# Binding beside an arginine loop

An arginine on a target loop, ringed by acidic binder side chains, marks this site on a putative transcriptional regulator of a viral defense system from Actinomycetes. The binder is a 93-residue minibinder. All structures and binding effects here are computed rather than measured, and may be mistaken.

Target: MRQRDEEPRARLWRRAARQRGFFTAAQALLDGYSYQSQYFHVRRGNWTRIDRGLYRFREYADLPSSDLDHLVRWSLWSLDRAVFSHETALSVHGLAPVDPAVVHMTVPPGFRQRDPAVLTHRADLSPADVEHRDGFRVTTLARTLIDLNIQPTNKDL

Starting binder: DEELDEEFDEFLEGFLELIPEDDEEAKEQFKELFKEKKEEIKADFYKNVKEAENEEERKEAKQDMKEDMMDVFYDFWDEYYEDEEEEEEEEEE

Predicted structure:
């Protein structure tokens, strides 16, 4: 199928597949959904409204929301400026349970968005401090331990 | 600014069409609510634009404004129609 001949659903579906089924109102608009049609799809149950300006395709409803999937939603909330860090990065690295109620992220100095479920940290991150995951970024384990003031584990324990 | 007022008018007109045609009271209540919220949303938008330090923050302020208007309709619908007992079941249809 040629991309120029794609219907809005095909474009949005392909975008959402890279984002674990999540997408923003701005992304839906870019893919051809007016704000009225976005409301229509929510009311028809085609989309779940996750938060202000954030949606998920209904077909993803069987996936657990307490998984790392919620980090994709918070990355989209940050306009992809977040790097998950501190306690949240421990969870991503498998060293702590996931806490869906509180998300830690490191953000650039000009970041101004706020949400009660988000704890922001301001710090300089080099590319070497950042790992790319499917749909979000996270601090490396080494940087995460530094952020938490935890001494790296010695192999000769 | 003239473009801004047009955008608000377009939102209002579009959302009035989503309210059942025979529910004139809902349409009137939404018009009054939207008029009141419009002033708050515009004030927040101008504040955010004034505080914006770059073009990306200015674009973000504009997107926030549009999403604020969407929130007005979502909140109105839920409150006016009292979140029917079938909320979860109807969404699956």
């Amino acid at each position: 199928m040629r991309q120029r001949d794609e219907e809005p659903r095909a474009r949005l579906w392909r975008r959402a597949a890279r984002q674990r089924g999540f997408f923003t109102a701005a992304q839906a608009l870019l893919d051809g959904y007016s704000y009225q049609s976005q409301y229509f799809h929510v009311r028809r149950g085609n989309w779940t409204r996750i938060d202000r300006g954030l949606y998920r395709f209904r077909e993803y409803a069987d996936l657990p929301s307490s998984d790392l999937d919620h980090l994709v939603r918070w990355s989209l909330w940050s306009l992809d400026r977040a790097v998950f860090s501190h306690e949240t990065a421990l969870s991503v690295h498998g060293l702590a349970p996931v806490d869906p109620a509180v998300v830690h992220m490191t953000v650039p100095p000009g970041f101004r968005q706020r949400d009660p479920a988000v704890l922001t940290h301001r710090a300089d991150l080099s590319p070497a401090d950042v790992e790319h995951r499917d749909g979000f970024r996270v601090t490396t384990l080494a940087r995460t331990l530094i952020d938490l003031n935890i001494q790296p584990t010695n192999k000769d324990l | 600014d003239e473009e801004l007022d047009e955008e608000f008018d377009e939102f209002l007109e579009g959302f009035l069409e989503l309210i059942p045609e025979d529910d004139e009271e809902a349409k009137e209540q939404f018009k009054e609510l939207f008029k009141e919220k419009k002033e708050e949303i515009k004030a927040d938008f101008y504040k955010n634009v004034k505080e914006a330090e770059n073009e990306e923050e200015r674009k973000e302020a504009k997107q926030d404004m549009k999403e604020d208007m969407m929130d007005v309709f979502y909140d109105f619908w839920d409150e006016y129609y009292e979140d029917e007992e079938e909320e979860e079941e109807e969404e699956e249809e």

That arginine is target R52. Binder helix 3 runs past it and, with helix 1, meets target Y35 and Y39. Each candidate carries swaps in the binder and is compared with the parent, the best design so far. Swaps carry forward only when a candidate becomes the parent.

## The acidic face and its flanks

F11 rests against target Y35, while E60 touches target L79 and pairs with R81. Gain, loss or no change from F11L and E60D?

Prediction: Loss. The candidate has no reliable pose. Both side chains shrink and may fall short of their partners.

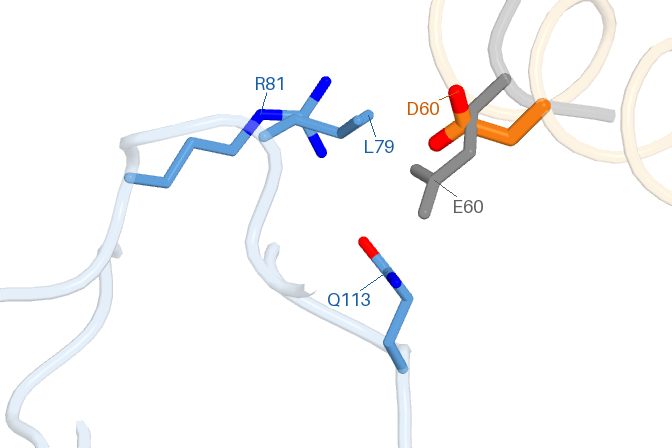
E60D near target L79, R81 and Q113, with the old side chain gray, the new one orange and target residues blue. In every panel, a dashed line is a polar contact in that particular model; the description keeps to bonds found in a majority of the models.

E10 grazes target Q36, and E92 has no steady partner. Do E10M and E92Y reduce the binder's hold?

Prediction: Yes, the modelled hold is reduced. The new placement is uncertain, and the sparse original contacts do not explain the loss.

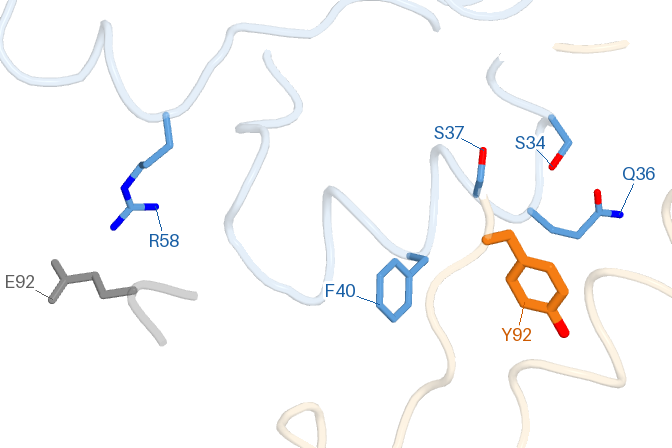
E92Y overlaid on the parent's pose, near target Q36, F40 and R58.

L18 leans on target Y39, while E67 lies against target R52 and G53, forming a salt bridge with the arginine. How would you characterise binding with L18I and E67K?

Prediction: Greatly impaired, with no dependable pose. Lysine probably repels target R52, although the reshaped side chain at binder position 18 may contribute.

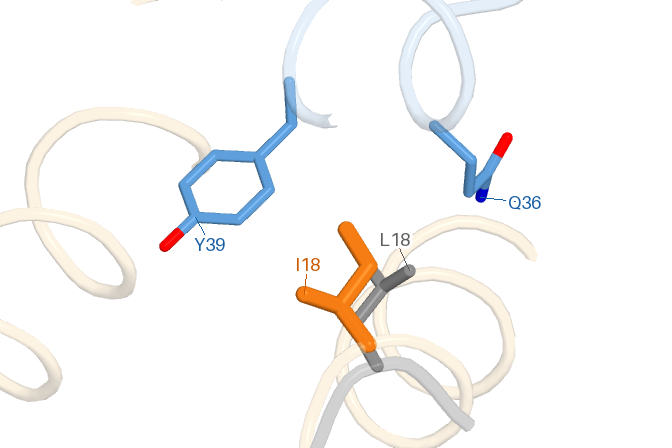
L18I overlaid on the parent's pose, near target Q36 and Y39.

E60 pairs with target R81, Q63 touches target A26 and hydrogen-bonds to Y35, and D64 and D68 pair with target R52. Is binding worse or better with E60A, Q63E, D64S and D68E?

Prediction: Far worse. The new contacts are unresolved. Removing or repositioning several acids at once plausibly spoils their match to the target's arginines.

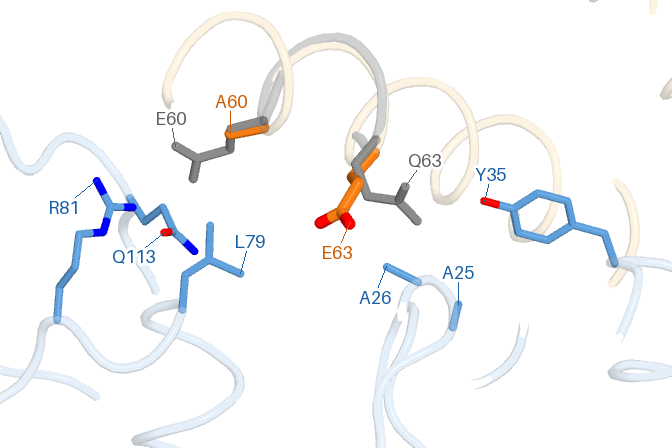
Q63E and E60A overlaid on the parent's pose, near target A26, Y35, L79 and R81.

## The aromatic patch

Y74 sits against target Y39 and R49, whereas K47, E82 and E85 make no lasting contact. Gain, loss or no change from K47E, Y74F, E82G and E85D?

Prediction: Loss. No clear pose emerges. Phenylalanine keeps the ring but drops the hydroxyl, and glycine may loosen helix 3; the cause is not isolated.

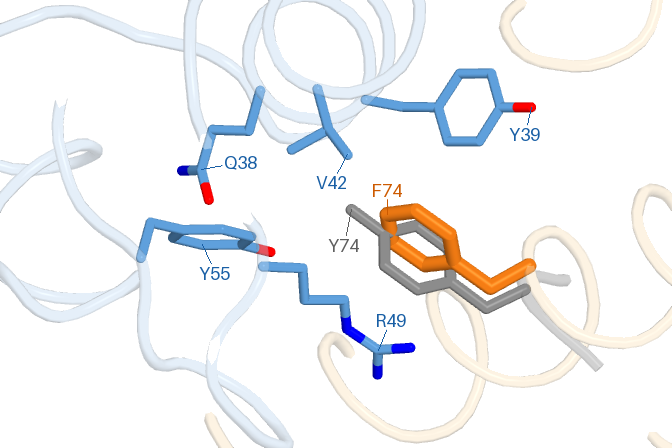
Y74F among target Y39, V42, R49 and Y55.

G14 brushes target Q36, and Y74 meets target Y39 and R49. Do G14K and Y74F weaken the hold?

Prediction: Yes, a weaker hold is expected. The binder cannot be placed reliably. Lysine may be awkward where glycine sat, but either swap could be responsible.

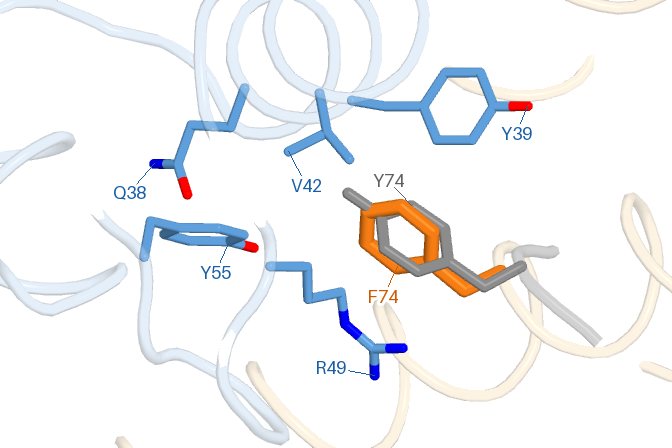
Y74F beside target Q38, Y39 and R49.

F11 contacts target Y35, E53 pairs with target R112, D64 bonds to target R52, and Y74 meets target Y39 and R49. What is the binding outcome of F11A, E53D, D64M and Y74R?

Prediction: Severely impaired binding, without a settled pose. Lost aromatic packing and a new positive charge beside target R49 are plausible causes.

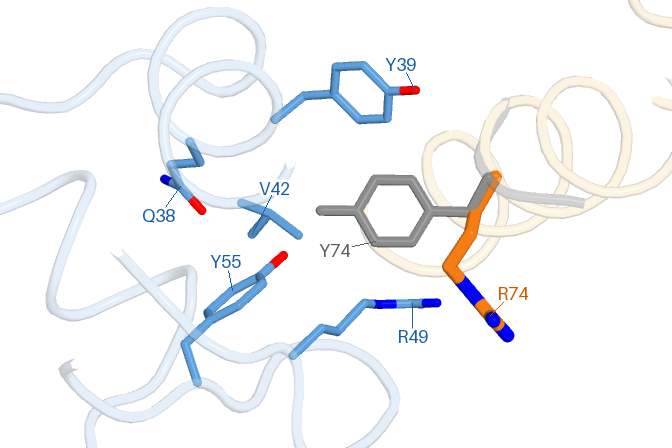
Y74R overlaid on the parent's pose, near target Y39, R49 and Y55.

E10 only skims target Q36, while F73 presses against target Y39. Is binding worse or better with E10Q and F73Y?

Prediction: Far worse. The bound arrangement is unclear. The added hydroxyl may be costly in a nonpolar setting, though E10Q cannot be excluded.

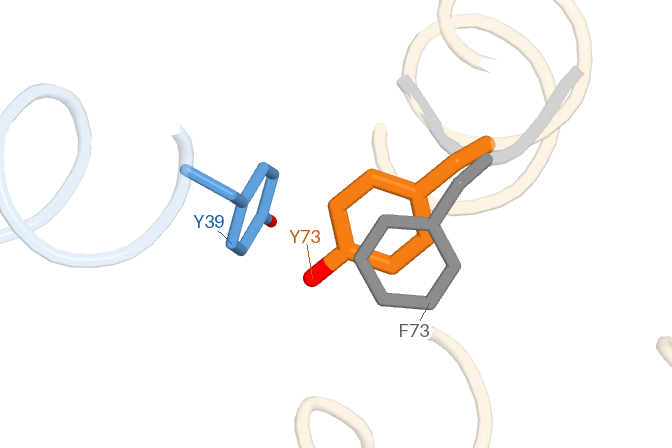
F73Y overlaid on the parent's pose, beside target Y39.

G14 grazes target Q36, D64 bonds to target R52, Y74 touches target Y39 and R49, and E91 has no regular partner. Gain, loss or no change from G14F, D64P, Y74H and E91D?

Prediction: A large loss, leaving no trustworthy pose. Proline likely distorts helix 3, and the other swaps may add to the damage.

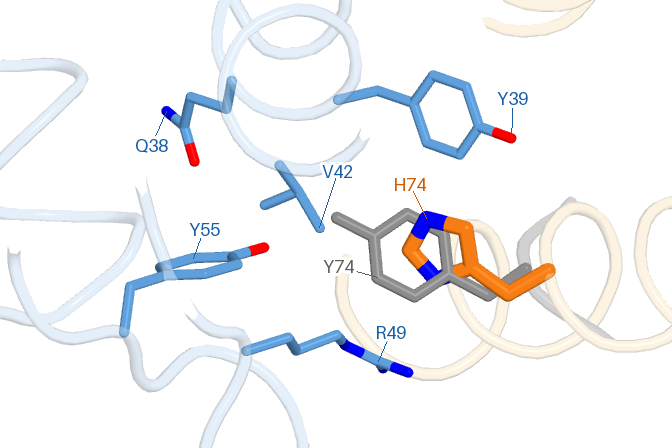
Y74H overlaid on the parent's pose, near target Y39, V42 and R49.

## Along helix 3

E60 pairs with target R81, E67 with target R52, and D71 with target R49 and R52; E92 lacks a steady contact. Do E60R, E67R, D71F and E92K loosen the hold?

Prediction: Yes, the computed hold is much looser. No definite pose is found. Replacing acids with positive or nonpolar groups probably trades attraction to the target's arginines for repulsion.

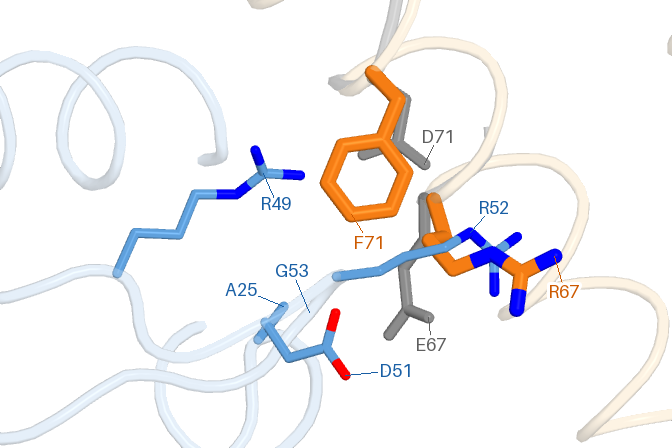
E67R and D71F overlaid on the parent's pose, near target R49, R52 and G53.

F11 and M70 both nestle against target Y35. How would you characterise binding with F11D and M70S?

Prediction: Greatly impaired. The new contacts cannot be assigned, but small polar groups presumably give the target's ring poor hydrophobic cover.

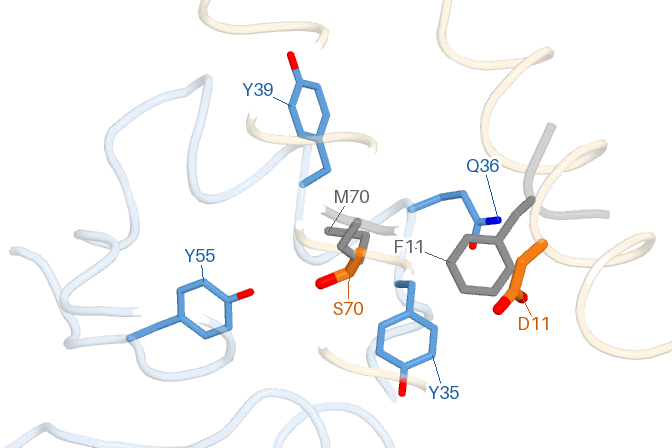
M70S and F11D near target Y35, Q36 and Y39.

F15 skims target Q36 and Y39, L18 and Y74 lean on that same tyrosine, and E93 has no stable partner. Is binding worse or better with F15Q, L18V, Y74F and E93Q?

Prediction: Worse, with an uncertain pose. Thinning the hydrophobic face of helix 1 may be the cause.

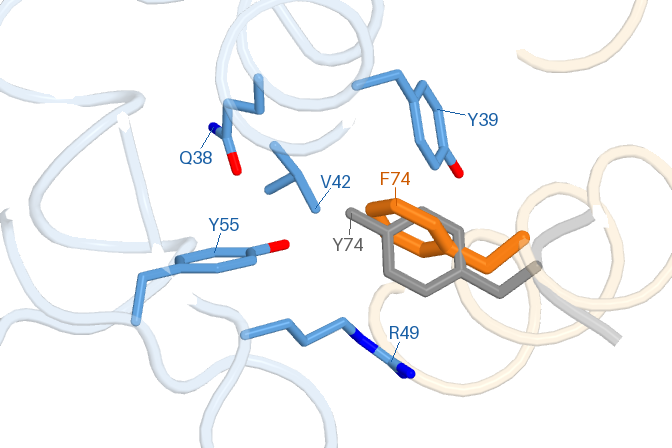
Y74F near target Y39, R49 and Y55.

W77 lies against target Y39 and R43, while E92 makes no steady contact. Gain, loss or no change from W77M and E92P?

Prediction: A large gain, and this candidate becomes the parent. M77 touches target Y39 but not R43, P92 remains unengaged, and binder Q63 leaves target A26. Flexible methionine may fit more easily than bulky tryptophan. Its location makes it the likelier contributor, but neither swap is tested alone.

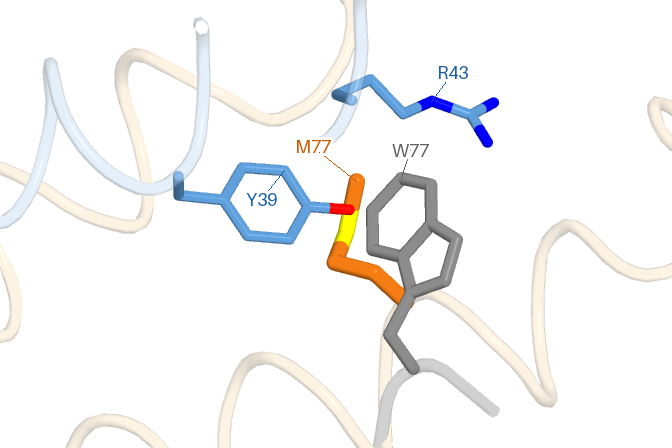
W77M beside target Y39 and R43.

## The tyrosine pair and the polar rim

M70 rests on target Y35, and F73 on target Y39. Do M70F and F73Y reduce the hold?

Prediction: Yes, the predicted hold falls sharply. F70 reaches target Y35, Q38 and Y39, and Y73 stays against Y39. Salt bridges appear elsewhere, but binder L18 loses target Y39, and binder Y74 loses the parent's hydrogen bond to target Y55. Extra bulk may crowd this patch. F73Y has now accompanied two large losses, though never alone.

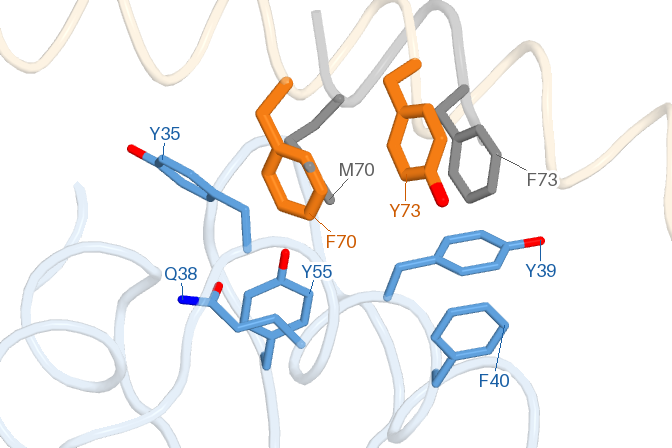
M70F and F73Y near target Y35, Q38 and Y39.

F15 brushes target Q36, N48 has no lasting partner, and E67 touches target R52. Y74 meets target Y39, V42 and R49 and hydrogen-bonds to Y55. What is the binding outcome of F15M, N48D, E67D and Y74F?

Prediction: Improved binding, making this the new parent. M15 reaches target Y35, D67 lies against target R52 and G53, and D48 has no steady contact. F74 keeps its neighbours and now meets target Y55 through packing. Binder M70 gains target Y39, Q63 regains target A26 but loses its hydrogen bond to Y35, and D71 loses its salt bridge to target R52.

Better packing may outweigh the lost polar bonds. Y74F also appears in three losing candidates, so it cannot simply take the credit.

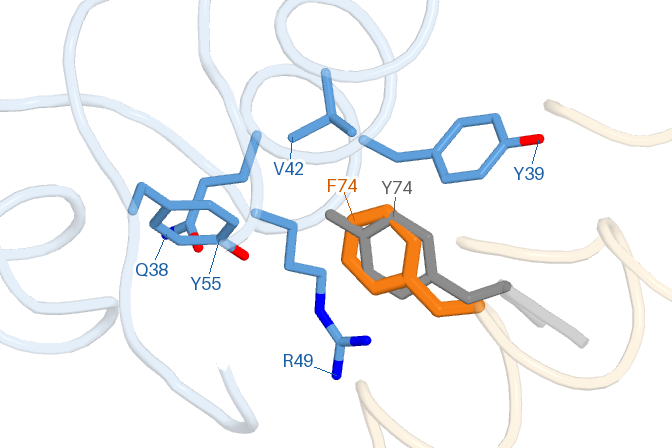
Y74F with target Y39, V42, R49 and Y55.

G14 grazes target Q36, E57 pairs with target R81 and touches G110, D64 bonds to target R52, and D78 pairs with target R43. Is binding worse or better with G14S, E57A, D64E and D78E?

Prediction: Neither; it is about the same, and the parent stays. S14 hydrogen-bonds to target Q36, A57 disengages, and E64 hardly reaches target R52. Binder E78 and D75 pair with target R49, while binder D68 settles against target R52. Gains and losses may cancel.

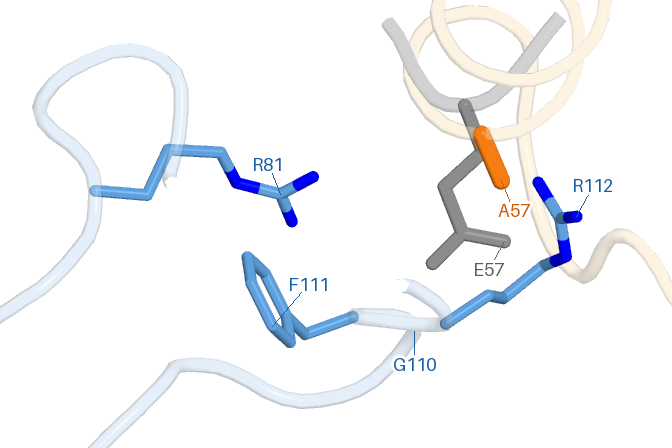
E57A near target R81, G110, F111 and R112.

## The whole interface

The best design carries F15M, N48D, E67D, Y74F, W77M and E92P, and is predicted to bind far better than the start.

Final binder: DEELDEEFDEFLEGMLELIPEDDEEAKEQFKELFKEKKEEIKADFYKDVKEAENEEERKEAKQDMKDDMMDVFFDFMDEYYEDEEEEEEEEPE

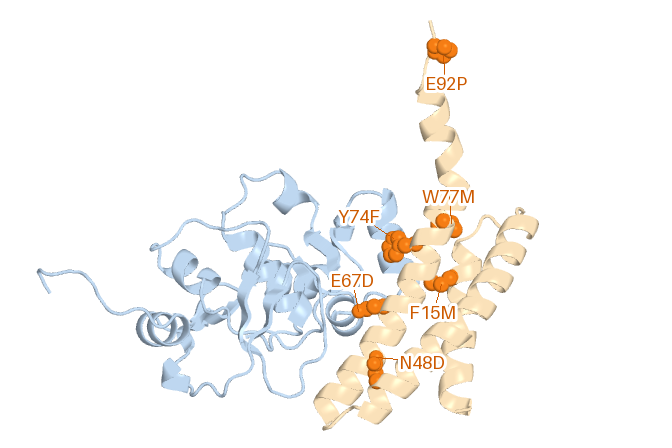
The final complex, with the target pale blue, the binder pale orange and side chains that differ from the start as orange spheres.

The predictions favor hydrophobic cover for the target's tyrosines: binder F11, M15 and M70 around Y35, and binder L18, M70, F73, F74 and M77 around Y39. They also favor acids facing its arginines: binder E57 and E60 at R81, D64, D67 and D68 at R52, D71 at R49, and D78 at R43. Some salt bridges, including those of binder E57 and D64, appear dispensable when other contacts form.

Because swaps always come in groups, advice on single positions is tentative. The predictions favor avoiding positive charges at binder positions 60, 67 and 74, proline within helix 3, smaller side chains at 11, serine or phenylalanine at 70, and tyrosine at 73.